# Side-chain changes in a minibinder against an anti-sigma factor antagonist

The binder covered a mostly helical surface, with a few adjoining loop residues, on an anti-sigma factor antagonist from Alphaproteobacteria. All structures and binding outcomes described here were computed, with no measurements behind them.

Target sequence: MNLTYTPHITVGVVHLADSRLDASIAIQFKETFRTLTADGGDVILDLTDVEFLDSSGLGAIVAVYKGLGPGRHMALAGLQPPVEKVMTLTRMNAVFAIFPTLDAGLAAIGPTAAE

Starting 64-residue minibinder: DNRYRIIYILADIFRALIREYAAEYARGGGEGSSELYRLIRFNRNLFYDAFDPEEREIAERRLQ

Folding the sequences together gives this model.
């Protein structure tokens, strides 16, 4: 399981390099995400490389969003079609701002968005 | 704020799916949609994976 964090001044980017977010990595994903994002700020979860998501994987995303706490927001970026379908069917697009690419997310909520 | 919002959204979705399945079941003479049933199971599993017992109780109150 490959999860990395990159700070972008006003937002942190968490990138999952794995092709699957499912029951096999869900516990490790939750634990690592909480460690990487512990210092605060808004988060973009970059799922560009993820090709498959099951209910355990989506549950892990919900859990880490809950774990951020009040006043912190999380957006999703780079959803491939199979993952996007899961988000639409479960109406997670009502919960998370969803961007077609990481760059679009950074443009919308990164350091230059407020200018 | 964001935590309770996601509980309420998922509870509302779950309620809508259950009502739709029951309506199709009644109209179909005891046969419901297999797609709706799979979606209900997916959302049920999501509740158990994402929420603790207290959070699930909050969702159950909203369902009633």
């Amino acid at each position: 399981m490959n999860l990395t964090y990159t700070p972008h001044i006003t937002v942190g980017v968490v990138h999952l390099a794995d092709s699957r977010l499912d029951a096999s990595i869900a516990i490790q994903f939750k634990e690592t995400f909480r460690t990487l994002t512990a210092d605060g700020g808004d988060v973009i979860l970059d799922l560009t490389d993820v090709e498959f998501l099951d209910s355990s994987g989506l549950g892990a995303i919900v859990a880490v969003y809950k774990g951020l706490g009040p006043g912190r927001h999380m957006a999703l970026a780079g959803l491939q079609p199979p993952v996007e379908k899961v988000m639409t069917l479960t109406r997670m697009n009502a919960v998370f701002a969803i961007f077609p690419t990481l760059d679009a997310g950074l443009a919308a909520i990164g350091p230059t968005a407020a200018e | 704020d964001n935590r309770y919002r996601i509980i309420y959204i998922l509870a509302d979705i779950f309620r809508a799916l259950i009502r739709e399945y029951a309506a199709e079941y009644a109209r179909g003479g005891g046969e419901g949609s297999s797609e709706l049933y799979r979606l209900i199971r997916f959302n049920r599993n999501l509740f158990y994976d994402a929420f603790d017992p207290e959070e699930r109780e909050i969702a159950e109150r909203r369902l009633q």

Each variant was made from the best design so far and compared with it. All changes were to binder residues.

## Binder helices 1 and 2

The first change was A50->D, in helix 2. The starting design could not be placed reliably on the target, so the alanine had no assignable contacts. The variant behaved in the prediction as a compromised binder and was dropped. Its placement was also uncertain, leaving the result unexplained.

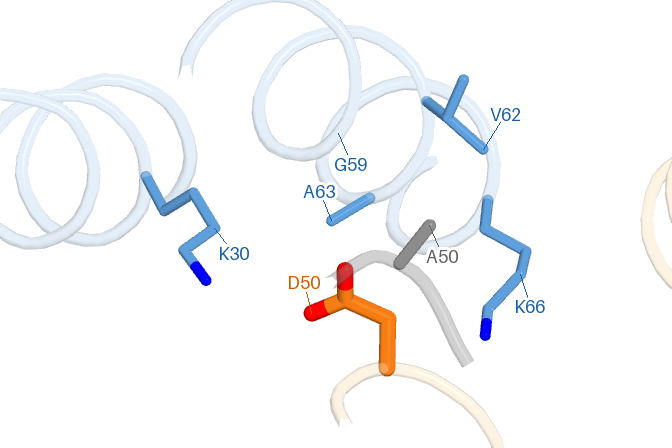
A50->D near target G59, V62 and A63, with the old side chain gray, the new one orange and target residues blue. The close-ups each come from a single predicted structure, whose polar contacts are dashed; the description keeps to bonds found in a majority of the models.

I6->W enlarged a helix 1 residue whose partners were likewise unknown. By the model's reckoning, this variant was a weaker binder than the starting design, and it was set aside. No dependable pose emerged to show why.

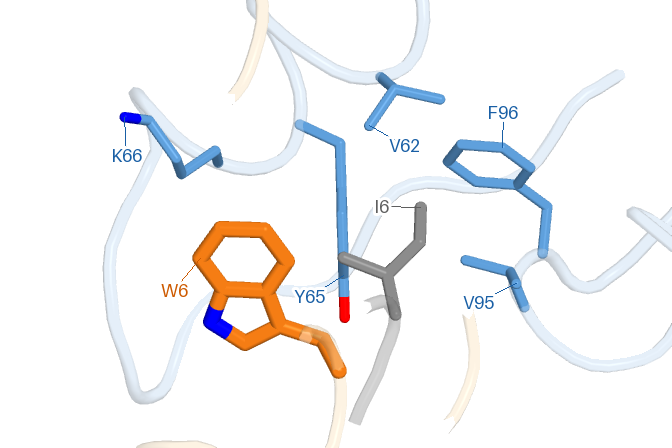
I6->W near target V62, Y65, K66 and V95.

L46->M replaced a helix 2 leucine, again without defined contacts. The change was predicted to enhance affinity and was carried forward. The binder now took a well-defined position, with M46 against target S55, L58 and G59. Unbranched, flexible methionine may have fitted the shallow surface beside the glycine better than leucine.

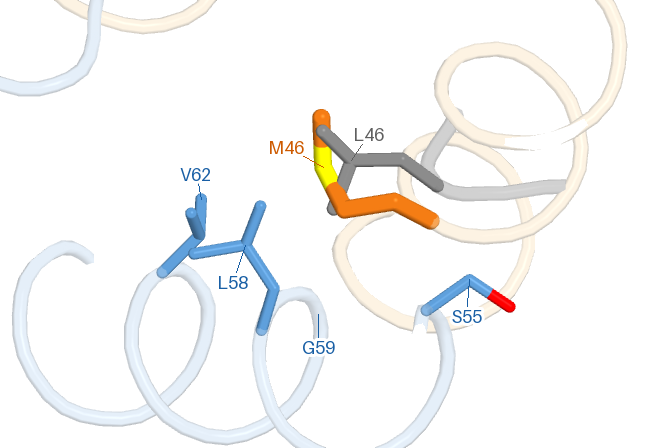
L46->M beside target S55, L58, G59 and V62.

L10->Y, L39->N and F42->L came together. Binder L10 had touched target M92, L39 had touched target L89, and F42 had rested on target D54, S55, L58, V86 and T90. Predicted binding dropped sharply, and the changes were rejected. The complex lost its defined arrangement, plausibly because hydrophobic packing was disturbed, though no single change could be blamed.

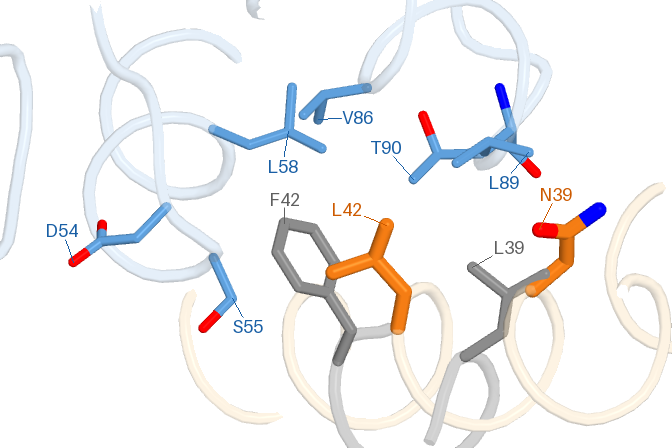
F42->L and L39->N with target S55, L58, V86, L89 and T90.

## Around target S56 and Y65

R5->V was paired with D49->A. Binder R5 had only grazed target Y65, A94 and V95, while D49 had packed against target S56 and hydrogen-bonded to it. The variant behaved in the model as a binder about equivalent to the best design so far and was not adopted. V5 made no lasting contact, A49 met target G59, and binder D1 left target P70. Either the old contacts mattered little or opposing effects cancelled.

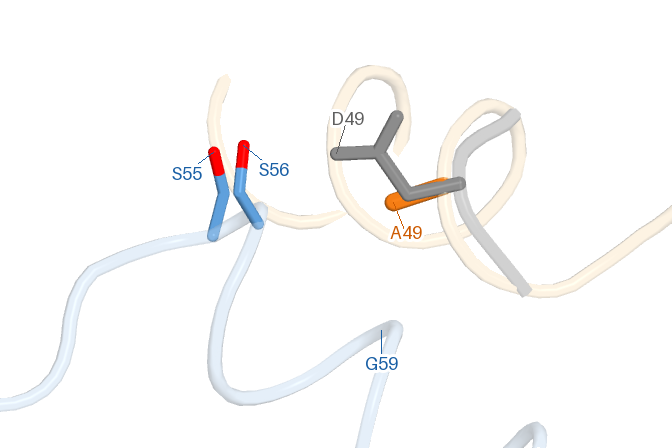
D49->A beside target S55, S56 and G59.

D49->H replaced the same aspartate, the partner of target S56. By the model's reckoning, this variant was a stronger binder, and it became the best design so far. H49 preserved the packing and hydrogen bond, although binder D1 again left target P70. Shedding a negative charge while keeping the bond, which alanine could not do, may have been the advantage.

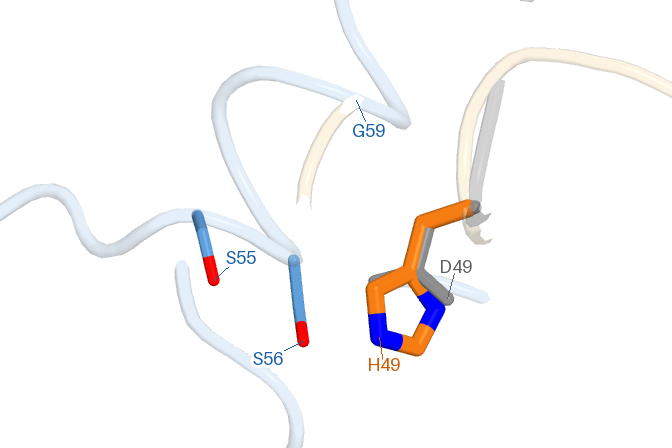
D49->H beside target S55, S56 and G59.

N2->H altered a helix 1 residue that had touched target Y65 and hydrogen-bonded to the backbone of target R72. In the computed complex, this was an affinity-enhancing change, and it was kept. H2 lay against target loop residues G69 and P70. Binder F14 gained target T90 and binder L17 gained target T90 and R91, while binder F42 and F51 lost target D54 and V62, respectively. The ring may have settled helix 1 more favorably along its length.

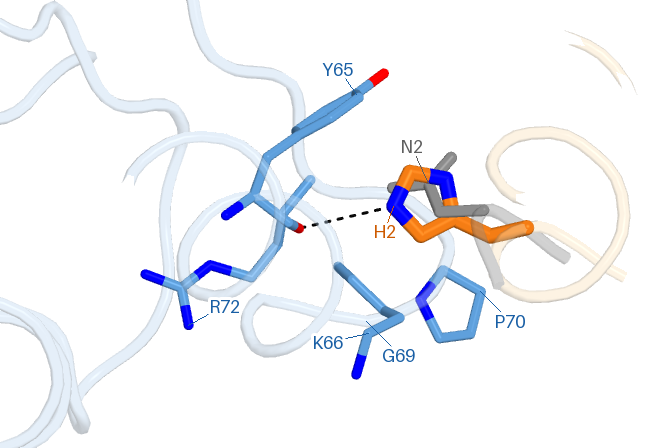
N2->H with target Y65, G69, P70 and R72.

## Helix 2 and the target patch from L89 to M92

N43->V changed a helix 2 residue with no persistent target contact. Predicted binding rose, and the valine was retained. V43 also stayed clear of the target, but binder F14 now reached target M92. The benefit was presumably indirect.

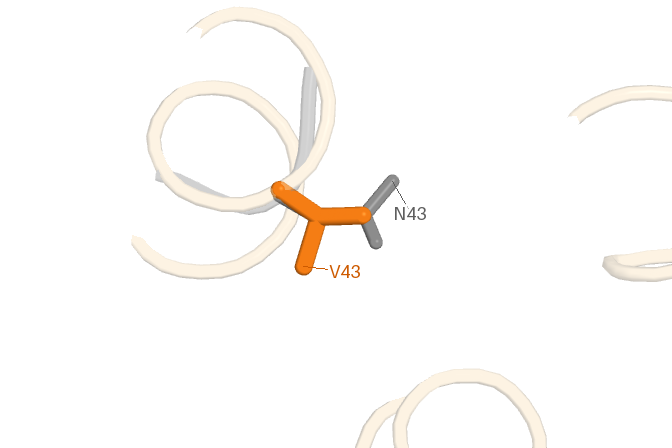
N43->V on the binder, with no target residue near enough to be drawn.

L39->I moved the branch point of a side chain that by then had no steady partner on the target. The variant behaved in the prediction as a compromised binder, so leucine stayed. I39 touched target L89, and binder F42 and V43 added contacts. However, binder F14 lost target T90 and M92, and binder N45 lost its hydrogen bond to target S55. These losses apparently outweighed the new packing.

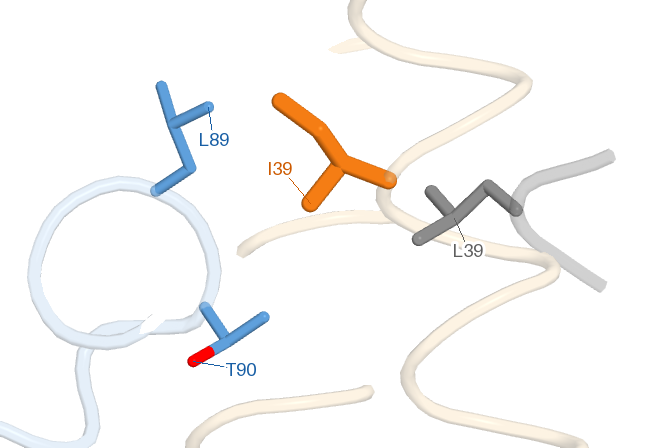
L39->I beside target L89 and T90.

## Helix 1 and the binder's periphery

I6->V, I9->K and E24->K were combined in helix 1. Binder I6 had packed against target Y65 and K66, I9 had brushed target V95, and E24 had made no stable contact. The model rated this variant a stronger binder than the best design so far, and all three changes were kept. V6 held the same partners, K9 hydrogen-bonded to the backbone of target A94, and K24 remained off the interface. The new bond was a plausible contributor, but no variant isolated it.

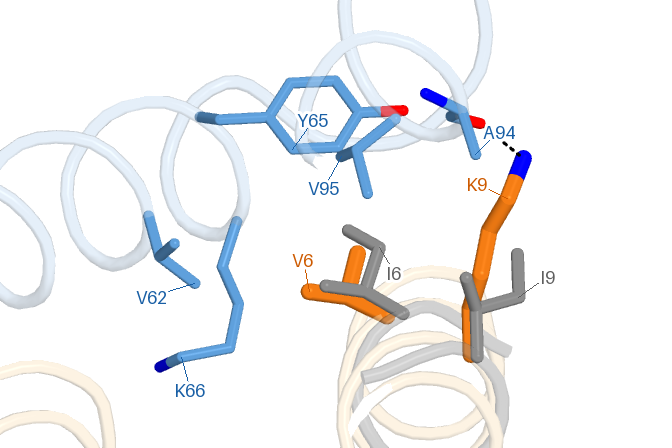
I6->V and I9->K with target Y65, K66, A94 and V95.

D1->S, at the N terminus, accompanied S33->A in helix 2. Neither old residue had consistently touched the target at this stage. The pair was predicted to enhance affinity and was carried forward. Neither new residue engaged the target, so contacts did not explain the gain. Alanine's preference for helices may have contributed.

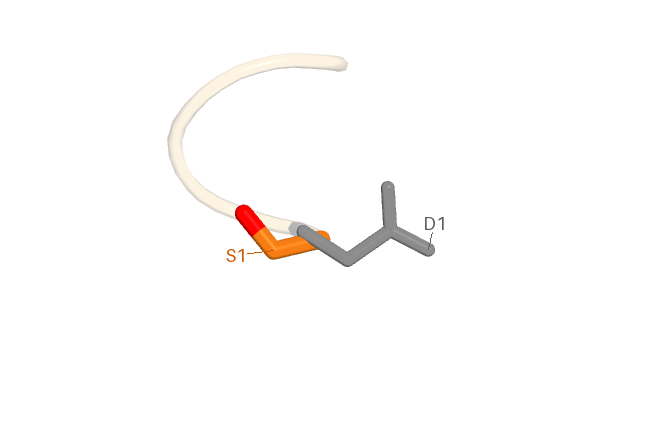
D1->S on the binder, with no target residue near enough to be drawn.

L17->I changed a helix 1 residue in light contact with target L89, T90 and R91. Predicted binding stayed about level, and leucine was retained. I17 packed against target T90 and R91, suggesting that this edge accepted either shape.

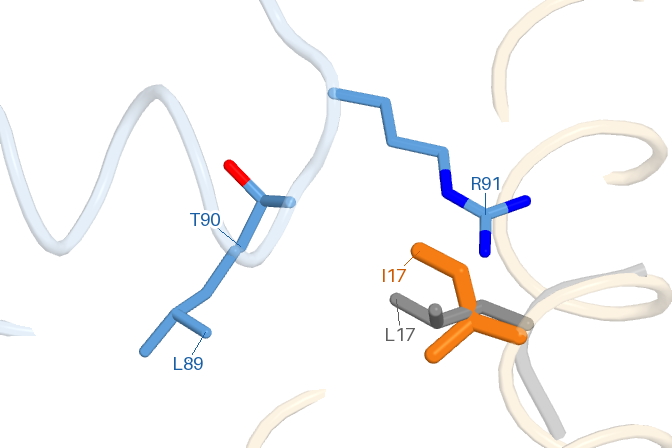
L17->I beside target L89, T90 and R91.

## The target helix from S55 to K66

F51->L replaced a binder loop residue that had leaned on target K66. The variant behaved in the model as a compromised binder and was discarded. L51 still touched that lysine, but binder L10 lost target V95. The broad aromatic ring may have supported the lysine's aliphatic stem, and nearby packing, better than leucine.

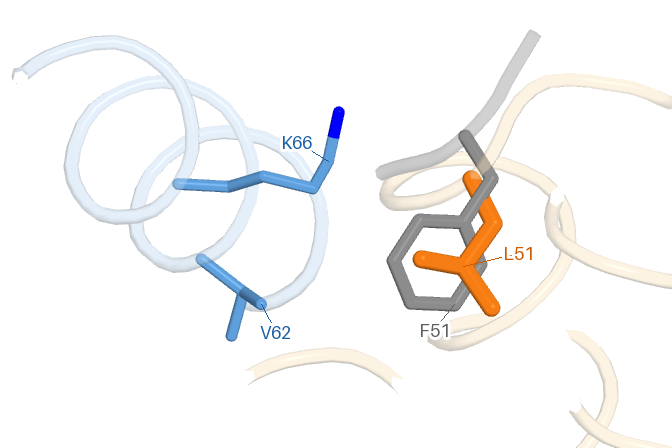
F51->L beside target V62 and K66.

M46->Q and A50->Q were introduced together. Binder M46 had covered target S55, L58 and G59, and A50 had sat against target G59 and V62. By the model's reckoning, this was a far weaker binder than the best design so far, and it was rejected. It could no longer be placed reliably. Burying polar amides against this closely packed surface was probably costly, although the two effects were not separated.

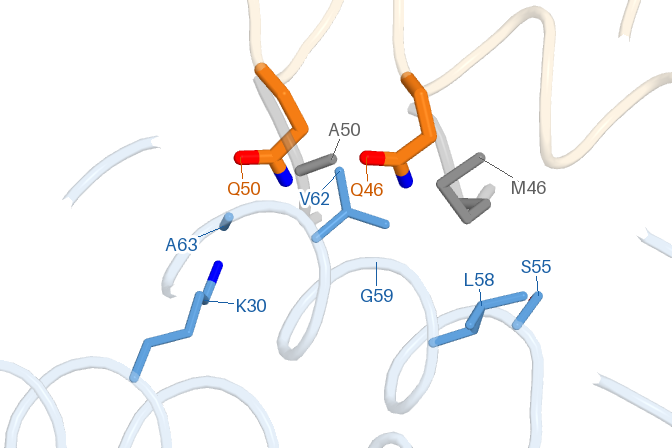
A50->Q and M46->Q with target S55, L58, G59 and V62.

E55->K reversed the charge of a helix 3 residue that had packed against target K66 and formed a salt bridge with it. In the computed complex, the change greatly reduced affinity, so glutamate stayed. K55 found no stable partner, the binder shifted, and its H2, V6 and L10 lost interactions with target Y65, K66 and V95, respectively. Exchanging attraction for repulsion was the likely cause.

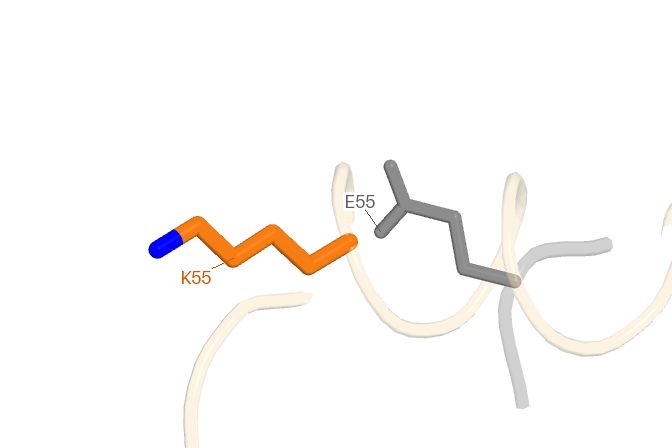
E55->K, with the previous binder superimposed on the variant's pose and no target residue near enough to be drawn.

A50->L enlarged the alanine lying against target G59 and V62. Predicted binding dropped steeply, and the change was not kept. L50 met target V62 and A63, while binder H2 lost its hydrogen bond to target Y65 and its packing against target Y65 and K66. The extra bulk probably wedged the helices apart, consistent with the aspartate and glutamine variants at this position.

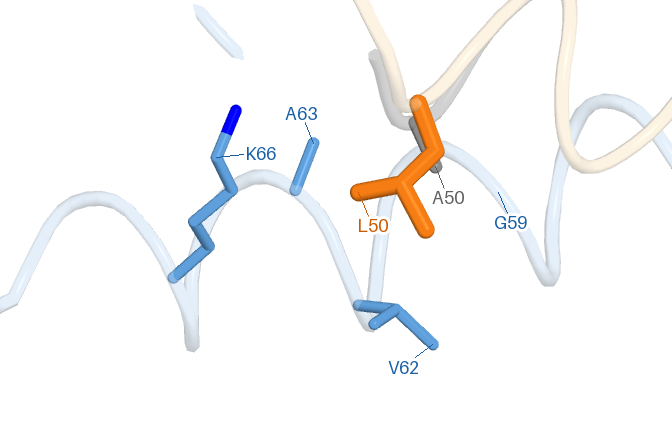
A50->L with target G59, V62, A63 and K66.

## The interface as a whole

The best design overall was the variant that added D1->S and S33->A to the earlier L46->M, D49->H, N2->H, N43->V, I6->V, I9->K and E24->K. It was predicted to bind far better than the start, with a confidently modelled interface.

Final sequence: SHRYRVIYKLADIFRALIREYAAKYARGGGEGASELYRLIRFVRNMFYHAFDPEEREIAERRLQ

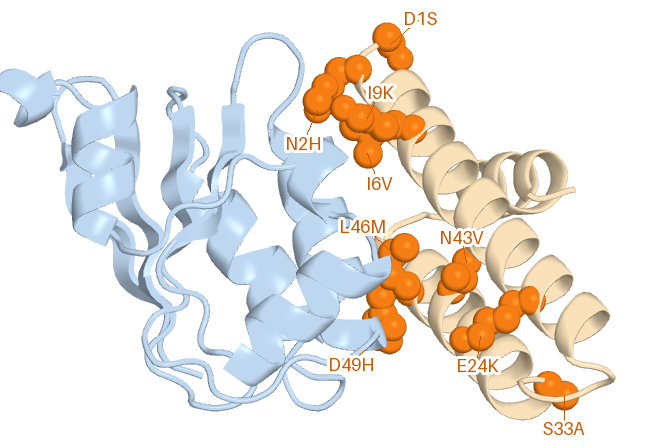
The final complex, with the target pale blue, the binder pale orange and side chains that differ from the start as orange spheres.

The predictions favored a close nonpolar fit along the target helix bearing L58, G59 and V62, with flexible methionine at binder position 46 and small alanine at 50. Binder L10, F14 and F42 extended this packing toward target T90, M92 and V95, although their individual roles were not isolated. Target K66 was best served by an acidic residue at binder position 55 and an aromatic ring at 51.

At the rim, the predictions favored histidine at binder position 2, beside target Y65 and the following loop, and at 49, bonded to target S56. Binder N45 and K9 supplied further hydrogen bonds. They disfavored larger residues at binder position 50, positive charge at 55, leucine at 51, tryptophan at 6, isoleucine at 39, and combined changes that put polar groups into the hydrophobic contacts.